Shaping an antibody against an archaeal MPN domain

Our target is an MPN domain-containing protein from unclassified Euryarchaeota. The site combines a hydrophobic and acidic helical face with neighbouring strand residues and loops.

The target sequence, possibly one domain of the protein, is: MPKRVDAIVRKTLRMILEASRDMHPREFGAILRAEEGTITELLLLPGTVSGERHAVFQFHMLPADFSVVGTIHSHPNGVLEPSDEDLRLFSKFGGVHIIVGHPYSEGSWAGWTYAGERIPLRVVS

We start from this antibody Fv, numbered sequentially along each chain: VH: EVQLLESGGGLVQPGGSLRLSCAASGFTVSDYNMAWVRQAPGKGLEWVSLLLIIASQKYYADSVKGRFTISRDNSKNTLFLQMNRLRVEDTAVYFCVRAGGVLRFYYDLWGRGTLVTVSS VL: DIQMTQSPSTLSASVGDRVTMTCRASQTIYTYLAWYQQKPGKAPKLLIYQASTLQSGIPSRFSGSGSGTEFTLTISSLQPDDVATYYCQQYVYLSTFGLGTKVEIK

Structure prediction before any mutation:
């Protein structure tokens, strides 16, 4: 049985918040990987560091990787709820999603299902 | 004390190879973005390569892609730059540098540099 | 590629003068700009990051300003120890340095 994602490692959450802060006012986005139901690692989207443009985010650009469980992106305006566009992406991707918002402090984030429902994610060591 | 110490520079013929080492002390290299920056004699600074803490992703300047490889050995707390198929234009002092932040690539710690001379 | 243009290439001033040099980016880099000082035979030293934040241990006569594409490094009262080449560097996409401004005492 696949393990339900219900947690995130504190170090990984802090990395998400710091990376989002580092990108502000640009949006930061990344892919989430999990081990045993705990989100442990990020994979960067193409062009995040290099600045190479991509016309459309496409799922075939993702690695074939069973540990991929969802996405994270930042909202520079601070809103933690998904937009309609976010919900369309979540629905197509599946899994679990994190939105972080300015000011990217320890409480400036929320977890969401692919169906757009708020979920709690436990922060673990 | 926090410091970086480069080694492995020297005189090499075009087409040759060198491996530069950068020993870190006072901090753990795997906790930081690390990079190489070079400076040709009498010239300005040029970024060469970046090793990112996120998934250990690697980036290279166009001038060195396919020829240079950045890596680290966490057990030795050491960063490396493998330089292959060297060209005369690769002649420079090579600096090992530490970057702050997760996606901020300004360099708050510099090594003293090691000279690489590529000449017949 | 983001190009960084520094001016002037060489700047001569007297001790005590207010010195200003500029750095221009080919596209917006927001405030992701750093300034470095390099003396002959030495590694560069970080002076300023995030356009205007002074690095710990740097004298307060150094200051930076600007955002977007236009940035300025100012030395409020030039000292003999400030003779060096100064580089700007963008860090919004990887890393690009300007060609430097050499500061001399006349």
């Amino acid at each position: 049985m696949p393990k339900r994602v219900d947690a995130i490692v504190r170090k990984t959450l802090r990395m998400i918040l710091e990376a989002s802060r580092d990108m502000h006012p640009r949006e930061f986005g990344a892919i989430l990987r999990a081990e045993e139901g705990t989100i442990t690692e990020l994979l960067l989207l193409p062009g995040t560091v290099s600045g190479e443009r991509h016309a459309v985010f496409q799922f075939h650009m993702l690695p074939a990787d069973f540990s991929v469980v969802g996405t994270i992106h930042s909202h520079p305006n601070g809103v933690l709820e998904p937009s309609d566009e976010d919900l369309r992406l979540f629905s197509k991707f599946g899994g679990v999603h994190i939105i972080v918002g300015h000011p990217y402090s320890e409480g400036s984030w929320a977890g969401w299902t692919y169906a757009g429902e708020r979920i709690p994610l436990r922060v673990v060591s | 004390e926090v410091q970086l110490l480069e080694s492995g520079g020297g005189l090499v013929q075009p087409g040759g190879s060198l491996r530069l080492s950068c020993a870190a002390s006072g901090f753990t290299v795997s906790d930081y973005n690390m990079a190489w920056v070079r400076q040709a004699p009498g010239k300005g600074l040029e970024w060469v390569s970046l090793l990112l803490i996120i998934a250990s992703q690697k980036y290279y300047a166009d001038s060195v892609k396919g020829r240079f490889t950045i890596s680290r050995d966490n057990s030795k707390n050491t960063l490396f730059l493998q330089m292959n198929r060297l060209r005369v234009e690769d002649t420079a002092v090579y600096f090992c540098v530490r970057a702050g932040g997760v996606l901020r690539f300004y360099y708050d710690l510099w090594g003293r540099g090691t000279l690489v001379t590529v000449s017949s | 590629d983001i190009q960084m243009t520094q001016s002037p290439s060489t700047l001569s001033a007297s001790v005590g003068d207010r010195v200003t040099m500029t750095c221009r980016a080919s596209q917006t880099i927001y405030t992701y700009l750093a300034w470095y000082q390099q003396k002959p035979g030495k590694a560069p030293k970080l002076l300023i990051y995030q356009a205007s934040t002074l690095q710990s241990g740097i004298p307060s006569r150094f200051s930076g300003s600007g955002s977007g594409t236009e940035f300025t490094l100012t030395i409020s009262s030039l000292q003999p120890d400030d003779v060096a080449t100064y580089y700007c560097q963008q860090y919004v996409y990887l890393s690009t340095f300007g060609l430097g401004t050499k500061v001399e005492i006349k």

None of these antibodies has been made or assayed; structures and outcomes alike are computed. Each step mutates the best design so far, the incumbent, and is compared with it.

We begin with heavy-chain L103N and light-chain Y32N. Leu103 packs against the target's Ala19, Met23 and Phe28, while Tyr32 hydrogen-bonds to the target backbone at Asp22 and His24. Predicted binding is greatly reduced, and no reliable pose emerges. Asparagine probably suits leucine's greasy patch poorly, though either mutation could be responsible.

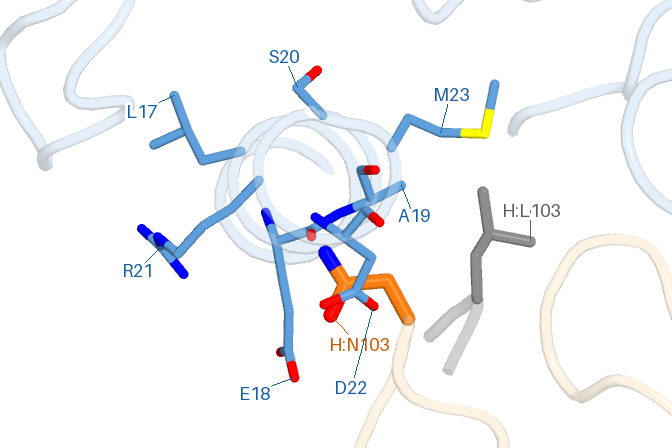
Heavy-chain L103N overlaid on the incumbent's pose, old side chain gray and new orange, with target Ala19, Asp22 and Met23 in blue. Here and below, any dashes link polar atoms that lie close in one sampled model; the description keeps to bonds found in a majority of the models.

Next, heavy-chain L103Y joins light-chain Y32H/L94T. Besides the same two residues, this replaces Leu94, which touches target Val49 and Ser50 and shares a backbone hydrogen bond with Val49. The variant scores far below the incumbent, its placement uncertain. Tyrosine may be too bulky for leucine's niche.

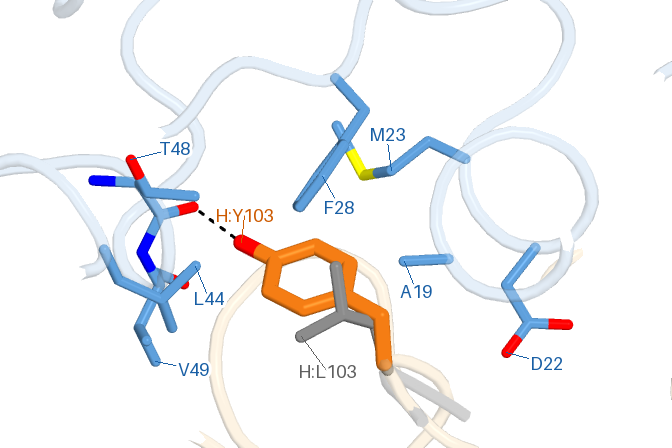
Heavy-chain L103Y near target Ala19, Met23 and Phe28.

Step three combines heavy-chain R104F with light-chain T31S/Y91T. Arg104 forms a salt bridge with target Asp22; the other two make no consistent contact. Predicted binding is sharply reduced, with no dependable pose. Phenylalanine cannot pair with a carboxylate, which is the likeliest explanation.

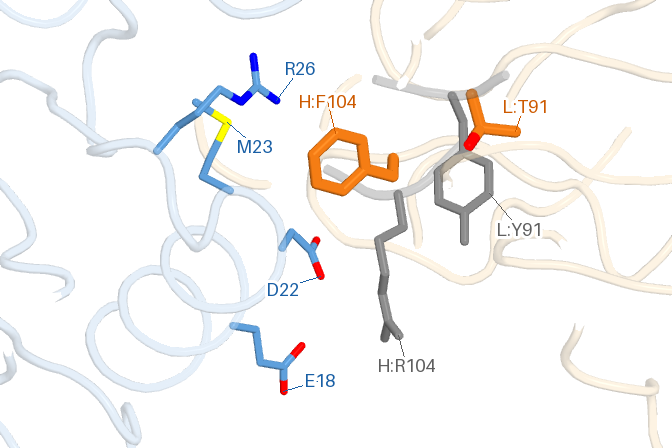
Heavy-chain R104F and light-chain Y91T, with target Asp22, Met23 and Arg26.

Now consider heavy-chain L50V/L103Y with light-chain Y32Q. Leu50 only grazes target Val49, while Leu103 and Tyr32 hold the helix and adjoining loop. This scores far below the incumbent and cannot be placed with confidence. Again positions 103 and 32 change together, so we cannot separate their effects.

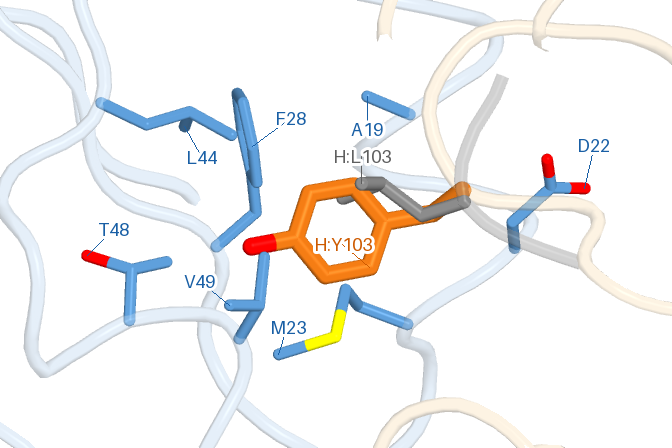
Heavy-chain L103Y with target Ala19, Met23, Phe28 and Leu44.

Heavy-chain Q57Y/R104Y and light-chain Y32W replace a glutamine resting on target Leu44, the arginine paired with Asp22, and the backbone-bonding tyrosine. Predicted binding is much reduced. The pose shifts: Tyr57 hydrogen-bonds to Leu44's backbone, Tyr104 lies against Asp22, and Trp32 meets Asp22, Met23 and Arg26. The new packing apparently cannot repay the lost salt bridge and hydrogen bonds.

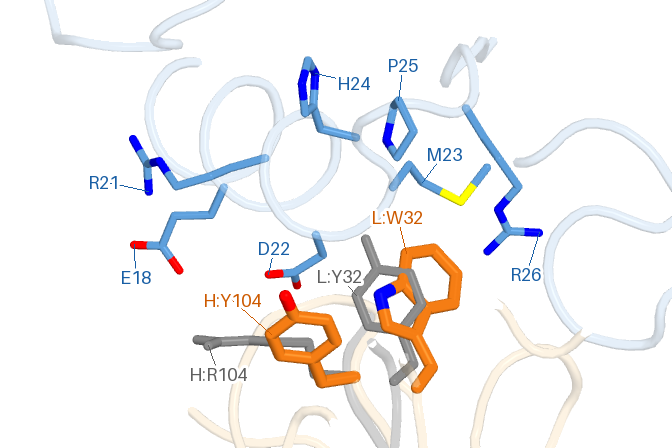
Light-chain Y32W and heavy-chain R104Y around target Asp22, Met23 and Arg26.

Step six is heavy-chain L52Y/V102H. Leu52 brushes target Leu44 and Val49; Val102 sits against Met15, Glu18 and Ala19, with a backbone hydrogen bond to Asp22. The pair scores far below the incumbent, without a trustworthy pose. Both side chains grow, so crowding is plausible.

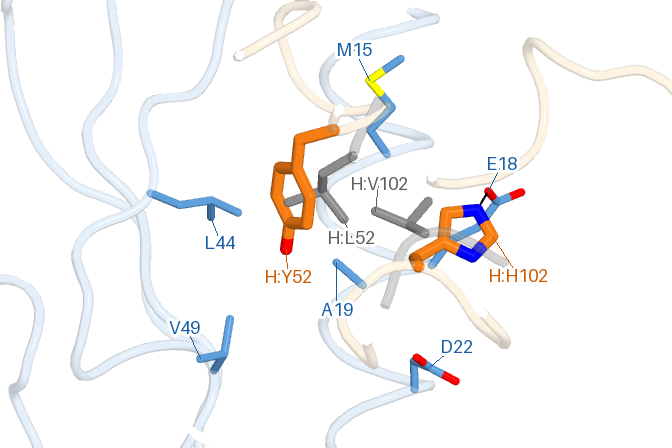
Heavy-chain V102H and L52Y, with target Met15, Ala19, Leu44 and Val49.

We turn to light-chain Y32F/V92Q/L94F. Tyr32 bonds to the target backbone, Val92 just reaches Arg26, and Leu94 lies along Val49 and Ser50. Predicted binding is improved, and this becomes the incumbent. Phe32 trades its hydrogen bonds for packing on Met23, and Phe94 keeps leucine's contacts. Gln92 gains a backbone hydrogen bond to Arg26 and leans on it, as does the unchanged Tyr93. Closer engagement of Arg26 may help, but the three mutations share the credit.

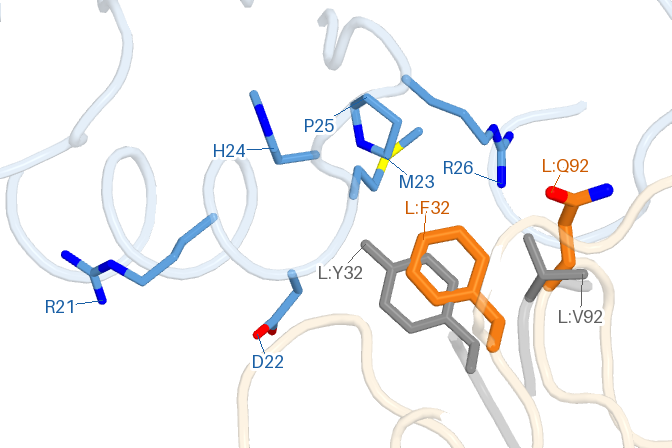
Light-chain Y32F and V92Q beside target Met23, His24 and Arg26.

From there we try heavy-chain I53V/R104Q and light-chain F32Y. Ile53 skims target Met15, Arg104 pairs with Asp22, and Phe32 rests on Met23. The result scores far below the incumbent and has no settled pose. Glutamine is polar but uncharged, so the missing salt bridge is one suspect and the restored hydroxyl another.

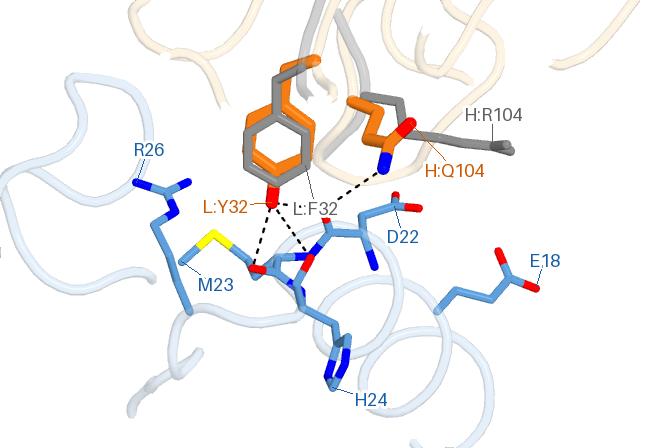
Light-chain F32Y and heavy-chain R104Q, with target Asp22, Met23 and His24.

Step nine pairs heavy-chain L50I with light-chain Y93F. Leu50 hardly contacts target Val49, while Tyr93 hydrogen-bonds to Arg26 and packs on it, Ser50 and Gly51. This scores above the incumbent, and both mutations carry forward. Phe93 loses the hydrogen bond but adds Val49, and Ile50 makes no lasting contact. Elsewhere, heavy-chain Gln57 gains a hydrogen bond to Leu44's backbone, and light-chain Phe94 leaves Ser50. The plain ring may sit better here, although Ile50 could contribute indirectly.

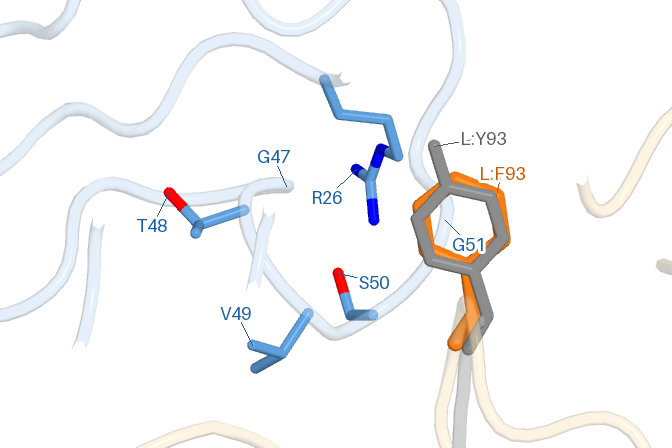
Light-chain Y93F among target Arg26, Val49, Ser50 and Gly51.

Heavy-chain V102S and light-chain Y30E alter the valine on the target helix and a tyrosine covering Pro25 and Arg26. Predicted binding is strongly reduced. Ser102 retains only Asp22, and Glu30 scarcely reaches Arg26 despite their opposite charges. Heavy-chain Arg104 loses its salt bridge and approaches the like-charged Arg26. Lost packing and repulsion probably both matter.

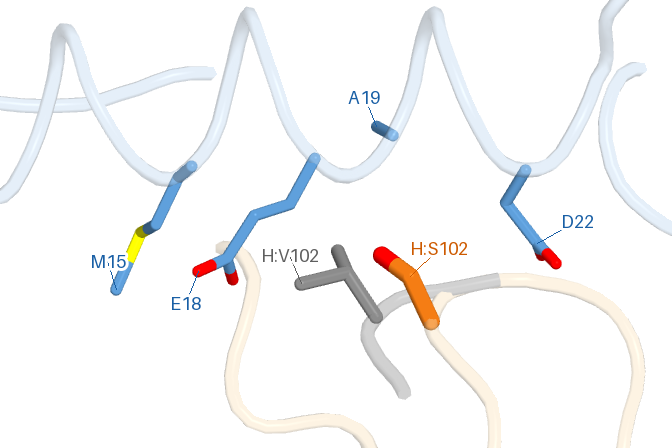
Heavy-chain V102S facing target Met15, Glu18, Ala19 and Asp22.

What about heavy-chain V102K with light-chain F93L? Val102 touches target Met15, Glu18 and Ala19, and Phe93 spans Arg26 and Val49 through Gly51. The variant scores far below the incumbent. Lys102 gains a salt bridge to Glu18 but leaves Met15, and Leu93 touches only Ser50. Heavy-chain Arg104 again loses its bridge and nears Arg26. The new ion pair seems insufficient compensation.

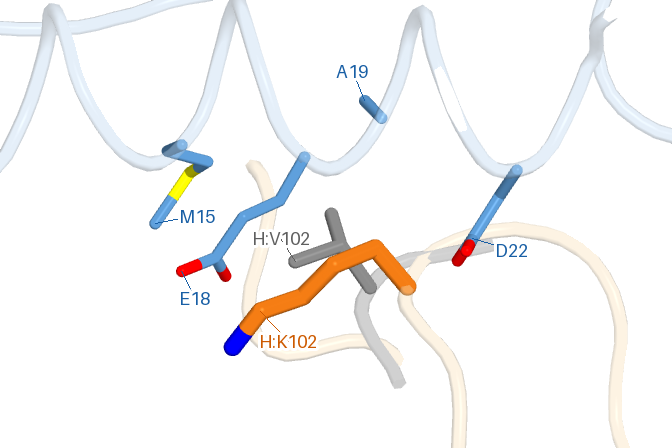
Heavy-chain V102K with target Met15, Glu18, Ala19 and Asp22.

Step twelve combines heavy-chain L103N and light-chain Y30E, replacing the leucine on target Ala19, Met23 and Phe28 and the tyrosine on Pro25 and Arg26. Predicted binding is greatly reduced, and the pose is unresolved. Two packing side chains turn polar, likely weakening both patches.

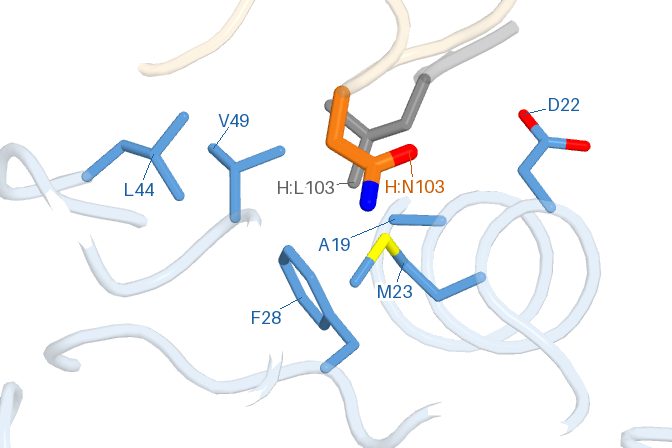
Heavy-chain L103N near target Ala19, Met23 and Phe28.

Heavy-chain L103D with light-chain F93Y changes that same leucine and the ring spanning target Arg26 and Val49. It scores far below the incumbent, with no credible placement. Aspartate would put negative charge on a hydrophobic patch near Asp22, presumably a costly arrangement.

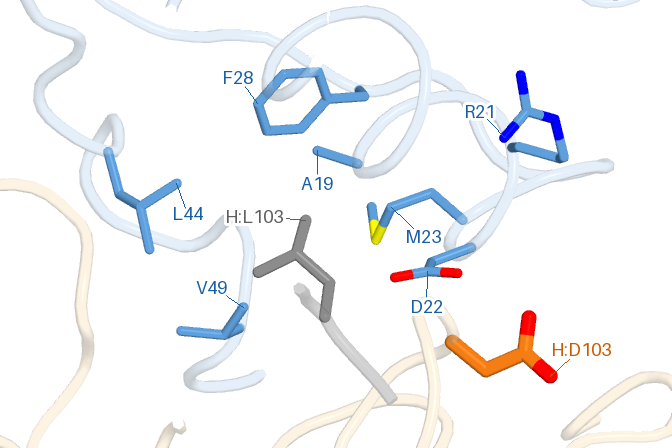
Heavy-chain L103D overlaid on the incumbent's pose, with target Ala19, Asp22, Met23 and Phe28.

Light-chain F32Y/F93Y returns hydroxyls to two rings, the first touching target Met23 and Arg26, the second Arg26 and Val49 through Gly51. Predicted binding is much reduced. Yet Tyr32 hydrogen-bonds to the backbone of Asp22, Met23 and His24, and Tyr93 bonds to Arg26 while keeping its packing. The contacts do not explain this loss; stripping water from the hydroxyls may cost more than the bonds return.

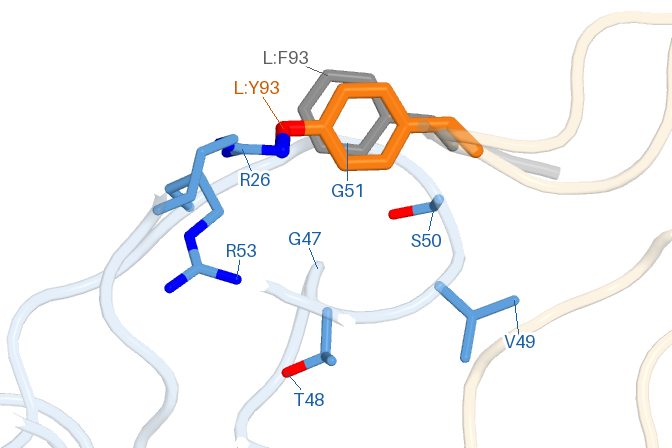
Light-chain F93Y beside target Arg26, Val49, Ser50 and Gly51.

Heavy-chain Q57V/L103K/R104L replaces the glutamine on target Leu43 and Leu44, the leucine on the hydrophobic patch, and Asp22's partner. This scores far below the incumbent and yields no reliable pose. Charge and hydrophobicity swap places at 103 and 104, probably mismatching both.

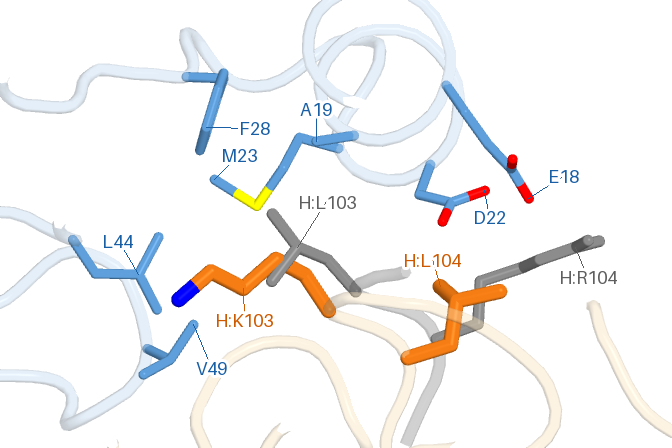
Heavy-chain L103K/R104L overlaid on the incumbent's pose, with target Ala19, Asp22, Met23 and Phe28.

The overall best is therefore step nine's design, carrying heavy-chain L50I and light-chain Y32F/V92Q/Y93F/L94F. It scores far above the start, with a confidently predicted interface.

Its sequence is: VH: EVQLLESGGGLVQPGGSLRLSCAASGFTVSDYNMAWVRQAPGKGLEWVSILLIIASQKYYADSVKGRFTISRDNSKNTLFLQMNRLRVEDTAVYFCVRAGGVLRFYYDLWGRGTLVTVSS VL: DIQMTQSPSTLSASVGDRVTMTCRASQTIYTFLAWYQQKPGKAPKLLIYQASTLQSGIPSRFSGSGSGTEFTLTISSLQPDDVATYYCQQYQFFSTFGLGTKVEIK

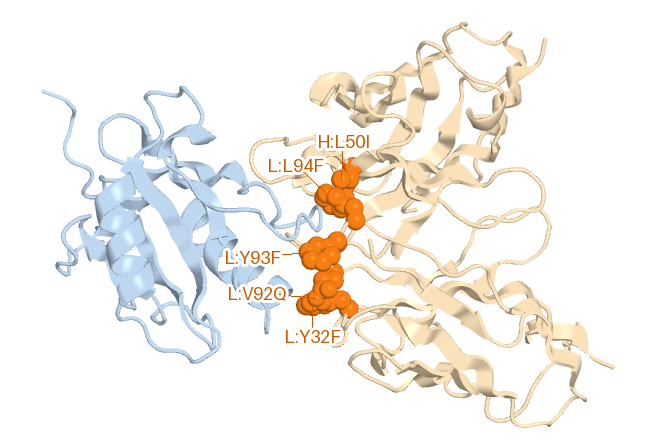
The final complex, target pale blue and antibody pale orange, with side chains that differ from the start as orange spheres.

So what does this target want? Since mutations always came in groups, the preferences are inferences. On the heavy chain, the predictions favor compact, hydrophobic Val102 on the helix, Leu103 against Ala19, Met23 and Phe28, and positively charged Arg104 paired with Asp22. Ile53, Ile54 and Gln57 extend the interface across Met15 and the strand, while Tyr59 and Phe105 cover Val49.

On the light chain, they favor Tyr30 over Pro25 and Arg26, Gln92 alongside Arg26, and phenylalanines at 32, 93 and 94, covering Met23, Arg26 and the Val49 loop. They disfavor polar, charged or bulky replacements at heavy-chain 102 and 103, losing the charge at 104, and restoring both light-chain hydroxyls at 32 and 93. An extra hydrogen bond or salt bridge is no guarantee of better predicted binding here.